The target is a bacterial NIPSNAP domain-containing protein, or possibly one domain of it. The site is a stretch of strand and loop bordered by helices, offering exposed backbone, polar side chains and a patch of tryptophan and leucine. The binder is a nanobody of 117 residues, numbered sequentially rather than by an antibody convention. All structures and binding effects here come from computation, not from experiment.

Target sequence: MQRREFLASSVIGSVGTVMAISELTQAVEGSGKSKQLLELRRYQIATPEKRDRLEKFLAEVAIPVWNNLGIRPVGVFRYLEGEDPSLFVLLPHNTCETVIREMAALLSDPRAQAAGKEVLEDSFDDPTYQRVESSLLLAFDGVPQVEVPSTADSRIFQLRIYESHNLTKHVKKVEMFNTGGELAIFRRLKMNPVFFGQALIGTKLPNLTYMLGFDTIEAQKQAWAAFLKDPEWLQLRDKPEYAQTVSNITNILLRPSPVSQI

Starting nanobody: QVQLQESGGGLVQPGGSLRLSCAASGSISENITLGWYRQAPGKQRELVAAIYFEGLANYADSVKGRFTISRDNAKNTVYLQMNSLKPEDTAVYYCTAKRNDSPRLYWGQGTQVTVSS

Folding the sequences together gives this model.
Amino acid sequence: MQRREFLASSVIGSVGTVMAISELTQAVEGSGKSKQLLELRRYQIATPEKRDRLEKFLAEVAIPVWNNLGIRPVGVFRYLEGEDPSLFVLLPHNTCETVIREMAALLSDPRAQAAGKEVLEDSFDDPTYQRVESSLLLAFDGVPQVEVPSTADSRIFQLRIYESHNLTKHVKKVEMFNTGGELAIFRRLKMNPVFFGQALIGTKLPNLTYMLGFDTIEAQKQAWAAFLKDPEWLQLRDKPEYAQTVSNITNILLRPSPVSQI
Amino acid sequence: QVQLQESGGGLVQPGGSLRLSCAASGSISENITLGWYRQAPGKQRELVAAIYFEGLANYADSVKGRFTISRDNAKNTVYLQMNSLKPEDTAVYYCTAKRNDSPRLYWGQGTQVTVSS
């Protein structure tokens, strides 16, 4: 397991005379990159006005605090279709320490006092959100870190949750994506990953969850049409060792929030 | 709303084959799982097979190896190839559709399959 270590830079002396620890950790980059822990939250929100309130809080308070902890890039997503103003928020953690400590860091940061009161001190009978549901996932070997596949204004994302009926079949579906070659087929056909993760904690377990990004909804449709006819996919799909590995699929189309870093 | 129309049922001898078809109205979506249930006289409906948009399929143990489900997304059609039929396969077969984000199933009218000599 390769490990990135952050080391503080120090003295001047001159530019480059003291090697910063961050430069050393960058030099260890490679195919053995550490797998992120992916925290995926769904904020259940009742109205567009409250969604806007939460997004402002994310932009002015939470995302800056999270970025300072090394949690980046933070994704914030709205449903593409329909009237539900709820939000998904993706927090990529490099270590479990930030999973444990981000709430305390958020609440103690001066930004919380300066700009966070509308959300952090909202009244009991007019809460900003109704509830938050969260999952913690371990990134796949094939996508060990969050990727940002599009910056187009028209970009959309596709979130998919694959449940399995038992742990053995779940692990087999994870294998199918990684060493089985499904991720390589996705990338070849421009079904571009944002993240892929094995859920450790959350609902609908066991599951794997992933997100794809596309420049447009049309690109998403074209990519799936090509995928469904692809000879490598057809061969992989029909392998007996991968039979019955999926017991339910959730599929959600999303657009980025204006405050999203993804 | 999804509307489903089955065809291909009938009478067949044990060991024979039938192919069921089901046309779905509307455009095919990544969010729709297609399938087949069956109901024998006096019994509850049971899942026979289901197939996801990308072609992954699940089968009941009683039909695994004998039945094959497939879908043609361009034609909004799901098929059930039934081989090595047994008298216990006698039932009304229902085409189903399920939106993946909802527990609600849409049902076809059913087609009778009878396996007897």

In the starting model, the binder's CDR2 reaches both the target's helical Trp224, Leu228 and Trp233 and its segment from Gln244 to Ile249. CDR1 meets target Gln220 and Asn251, and CDR3 meets Ile249. All mutations are in the binder, and each mutant is compared with the parent, the best design up to that point.

Benchmarked against the parent, Leu56Glu ranks far lower for predicted binding. Leu56, in CDR2, packs against target Trp233, whereas the glutamate mutant cannot be placed on the target with confidence. A carboxylate is costly to strip of water, so it probably makes a poor substitute for a hydrocarbon beside the indole ring.

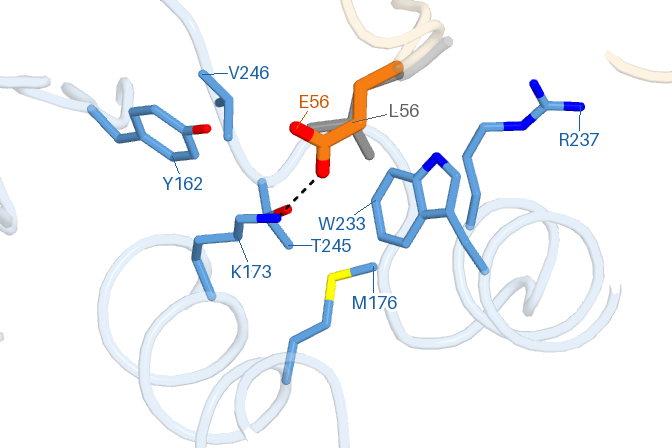
Leu56Glu near target Trp233, Lys173 and Arg237, with the old side chain gray, the new one orange and target residues blue. Throughout, dashed lines are the polar contacts of just the one model drawn; the description keeps to bonds found in a majority of the models.

At a glance, Asn31Arg/Phe53Tyr seems to hurt predicted binding badly. In the parent, Asn31 of CDR1 hydrogen-bonds to and rests against target Asn251, while Phe53 of CDR2 lies on target Trp224 and Leu228. No reliable binding geometry emerges for the mutant. Arginine may be too long for the first contact, or a hydroxyl unwelcome at the second, but the effects cannot be separated.

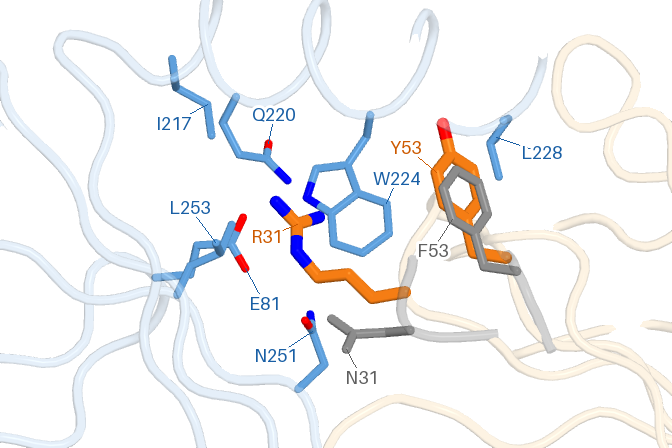
Asn31Arg/Phe53Tyr with target Asn251, Trp224 and Leu228.

Set against the parent, the CDR2 pair Glu54Ile/Gly55Asp is predicted to underperform it by a wide margin. Glu54 forms a salt bridge with target Arg160, hydrogen-bonds to Tyr162, and meets Trp233 through both packing and its own backbone. Gly55 only grazes target Arg237. The mutant's placement is uncertain. Isoleucine cannot replace the carboxylate's polar interactions, and aspartate restricts the backbone more than glycine does, so either could be responsible.

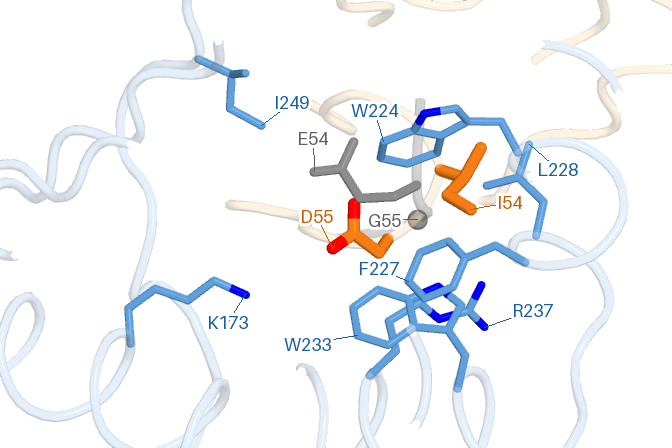
Glu54Ile/Gly55Asp laid onto the parent's pose, near target Trp224, Trp233 and Arg237.

For Asp101Gly, the computed verdict is a roughly equivalent binder. Asp101, in CDR3, has no persistent contact with the target, and glycine merely brushes target Ile249 and Thr250. The acidic side chain appears to contribute little, and the parent stays as it is.

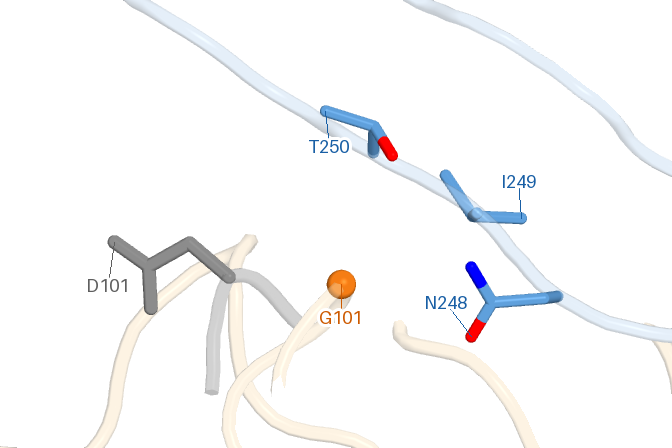
Asp101Gly beside target Asn248, Ile249 and Thr250.

Under Asn100Met, predicted affinity moves sharply downward. This CDR3 asparagine packs on target Ile249 and hydrogen-bonds to its backbone, and with methionine the model finds no dependable pose. Methionine can pack but lacks an amide, which suggests that hydrophobic contact alone is not enough at this part of the strand.

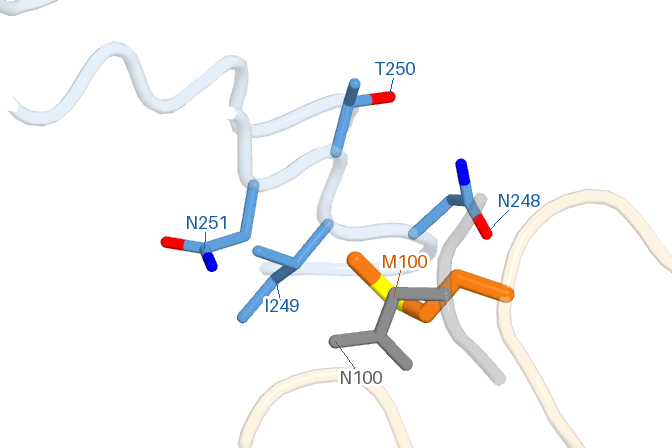
Asn100Met beside the target strand from Asn248 to Asn251.

Measured only by prediction, Ala57Leu ranks far below the parent for binding. Ala57, in CDR2, just skims target Gln244, yet the leucine mutant has no well-defined position on the target. So faint a contact does not explain the loss. The larger side chain might disturb the binder's own loop.

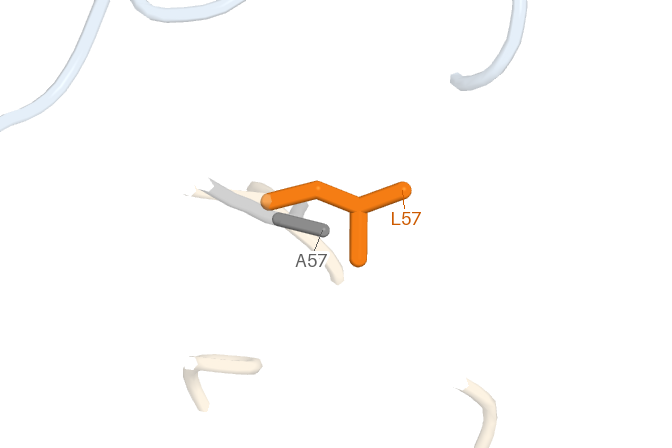
Ala57Leu laid onto the parent's pose, with no target residue close enough to be drawn.

On a first look, Asn58Phe seems very harmful to predicted binding. Asn58, in CDR2, hydrogen-bonds to the backbone of target Val246, and the mutant does not settle convincingly on the target. A phenyl ring cannot supply that bond and may also crowd the target's loop.

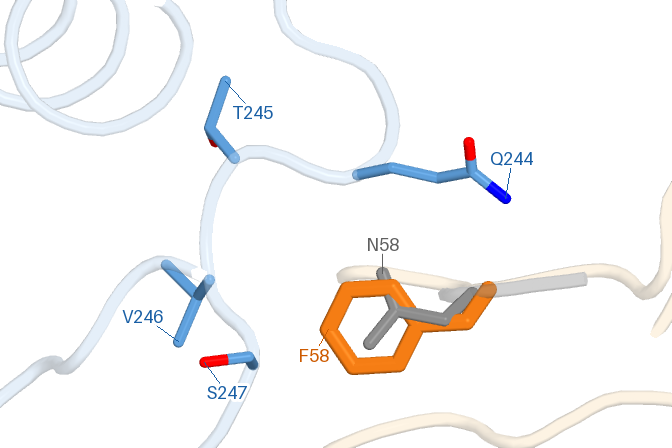
Asn58Phe near target Gln244, Thr245, Val246 and Ser247.

Asn58Gly is expected to underperform the parent, plainly though less severely. The side chain that reaches the backbone of target Val246 is gone, and the pose is again unreliable. Since both a large and a minimal replacement lose ground, crowding cannot be the whole explanation. The missing hydrogen bond is the likely common cause.

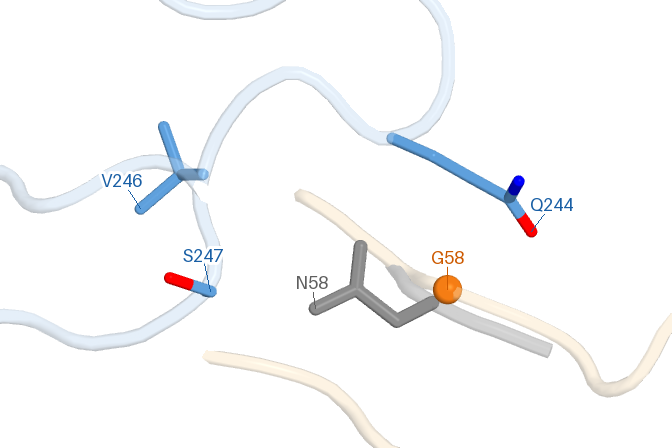
Asn58Gly near target Gln244, Val246 and Ser247.

The predicted verdict on Asn31Tyr/Glu54Ile is a severely impaired binder. The mutations replace the CDR1 amide that meets target Asn251 and the CDR2 carboxylate that pairs with target Arg160, and no trustworthy complex results. Both mutants containing Glu54Ile fare badly, which casts suspicion on the lost salt bridge. Each carries a second mutation, however, so the case remains open.

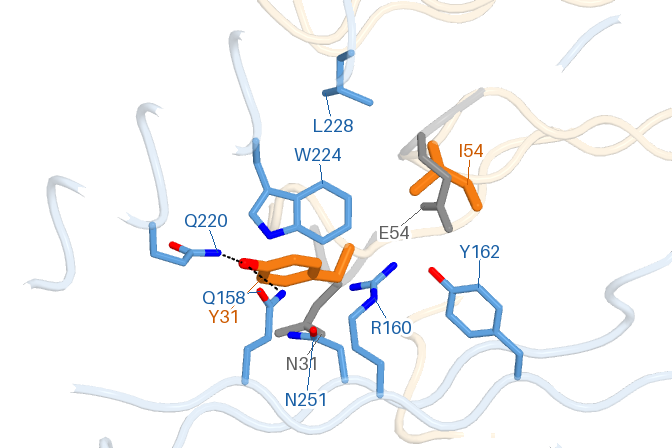
Asn31Tyr/Glu54Ile with target Asn251, Arg160 and Tyr162.

Under Tyr52Phe/Tyr59Met, modelled affinity moves upward. Both positions are in CDR2. Tyr52 packs on target Val246, Asn248 and Ile249 and hydrogen-bonds to the backbone of Ser247 and Asn248. Phenylalanine gives up those bonds but keeps the packing and extends it to Ser247. Met59 retains the hydrogen bond to target Gln244, which comes from the binder's backbone and so needs no particular side chain. The hydroxyl at 52 appears dispensable, though neither mutation can be credited alone. This mutant becomes the parent.

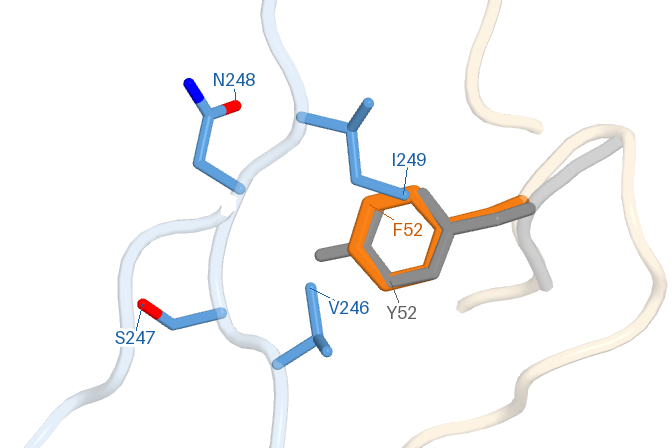
Tyr52Phe against target Val246, Ser247, Asn248 and Ile249.

Compared with this parent, Glu30Tyr/Phe52Leu ranks far lower for computed binding. Glu30, in CDR1, hydrogen-bonds to target Gln158 and Gln220 in the parent's model, while Phe52 covers target Val246 through Ile249. The mutant's binding geometry is unresolved. Leucine may cover the strand less well than a flat ring, but the tyrosine could also be at fault.

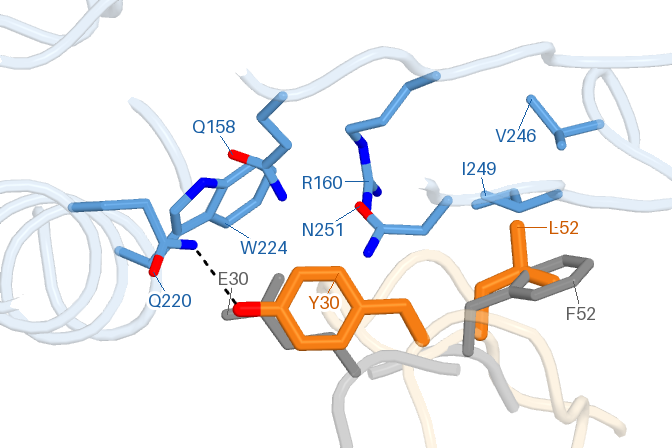
Glu30Tyr/Phe52Leu with target Gln158, Gln220, Val246 and Ile249.

A quick look at Phe52Ser suggests serious harm to predicted binding. The ring lying along target Val246 through Ile249 gives way to a small polar group, and the model can no longer seat the binder confidently. Here position 52 changes alone, so lost packing surface is a reasonable inference.

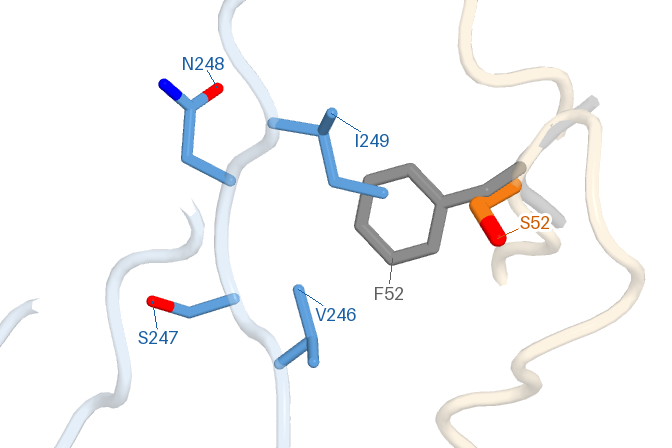
Phe52Ser beside target Val246 through Ile249.

Phe52Asn is predicted to fall far short of the parent. Asparagine is larger than serine and could in principle bond to the target's backbone, yet no credible pose replaces the phenylalanine's packing on Val246 through Ile249. Tyrosine and phenylalanine both sit against this segment, so it seems to favor a broad ring over hydrogen-bonding ability alone.

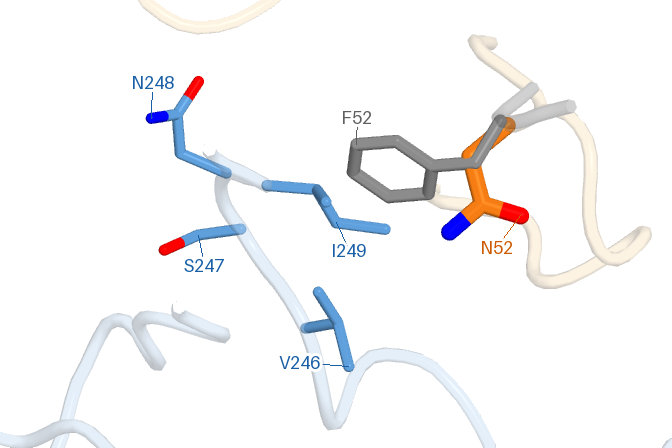
Phe52Asn beside target Val246 through Ile249.

For Glu30Trp, the computed verdict is an improved binder. This CDR1 position trades hydrogen bonds to target Gln158 and Gln220 for packing on target Trp224 and Asn251. Elsewhere, binder Asn31 loses a hydrogen bond to Asn251, Phe53 loses contact with Leu228, and the backbone of Glu54 loses its bond to Trp233. Burying a large indole against the target's tryptophan plausibly outweighs these losses, since polar groups can bond to water instead. The mutation is carried forward.

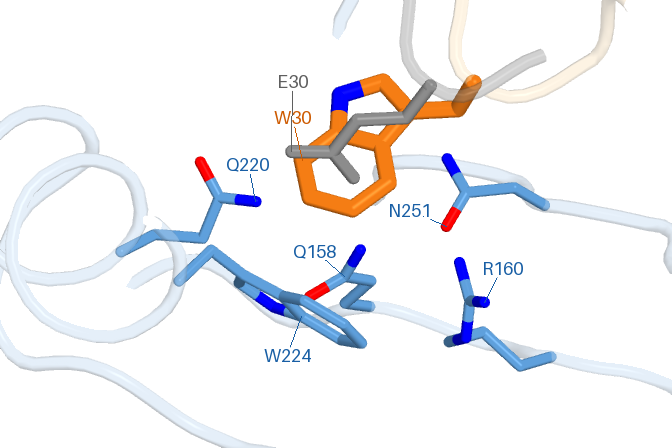
Glu30Trp among target Gln158, Gln220, Trp224 and Asn251.

Under Asp101Gly, now made in the Trp30 parent, predicted affinity hardly moves. Asp101 still has no lasting target contact. The backbone of Gly101 gains a hydrogen bond to target Asn248, while the backbone of binder Asn100 loses its bond to that same residue. The exchange looks about even, and the parent keeps its aspartate.

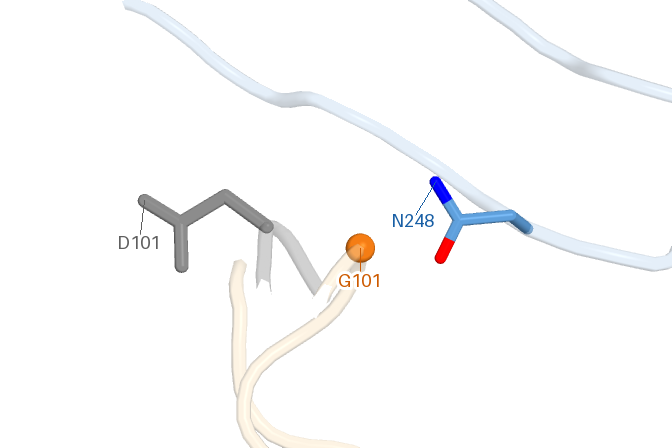
Asp101Gly beside target Asn248.

Benchmarked against the parent, Leu56Ile ranks higher for predicted binding. Both side chains pack on target Trp233, so the contacts alone do not explain the gain. Isoleucine branches closer to the backbone and may fit the ring better or steady CDR2. Unlike glutamate at this position, it preserves a nonpolar surface, and it is kept.

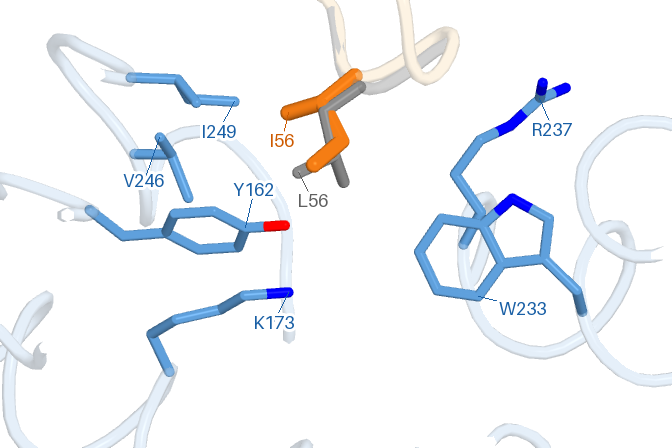
Leu56Ile beside target Trp233, with Tyr162 and Val246 also drawn.

The best design overall is Glu30Trp/Tyr52Phe/Leu56Ile/Tyr59Met. It ranks far above the starting nanobody for predicted binding, and its modelled interface is moderately confident.

Final sequence: QVQLQESGGGLVQPGGSLRLSCAASGSISWNITLGWYRQAPGKQRELVAAIFFEGIANMADSVKGRFTISRDNAKNTVYLQMNSLKPEDTAVYYCTAKRNDSPRLYWGQGTQVTVSS

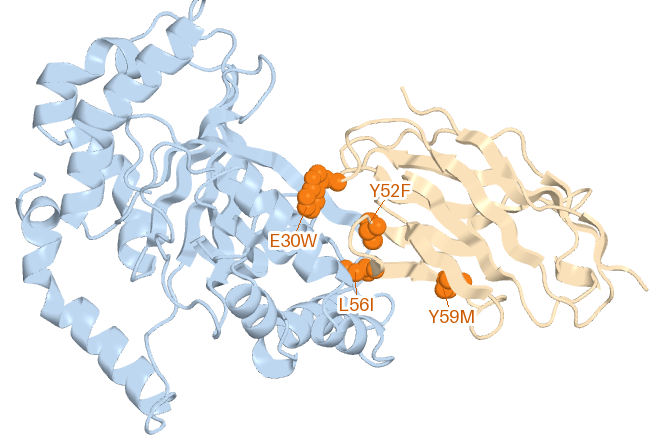
The whole final complex, with the target pale blue, the binder pale orange and the side chains that differ from the start as orange spheres.

For this target, the predictions favor nonpolar packing at binder positions 30, 52 and 56. That means tryptophan at 30 against target Trp224 and Asn251, an aromatic ring at 52 along target Val246 through Ile249, and a branched aliphatic residue at 56, preferably isoleucine, on target Trp233.

They also favor keeping Asn58 and Asn100, whose amides bond to the target's backbone at Val246 and Ile249. Binder Glu54, paired with target Arg160, and Asn31, against target Asn251, look worth preserving, although neither is changed in isolation. Position 59 binds through its backbone and accepts methionine alongside Phe52, while aspartate and glycine serve about equally at 101.

The predictions argue against an acidic residue at 56, small polar residues at 52, the bulk of leucine at 57, and giving up the amide at either 58 or 100.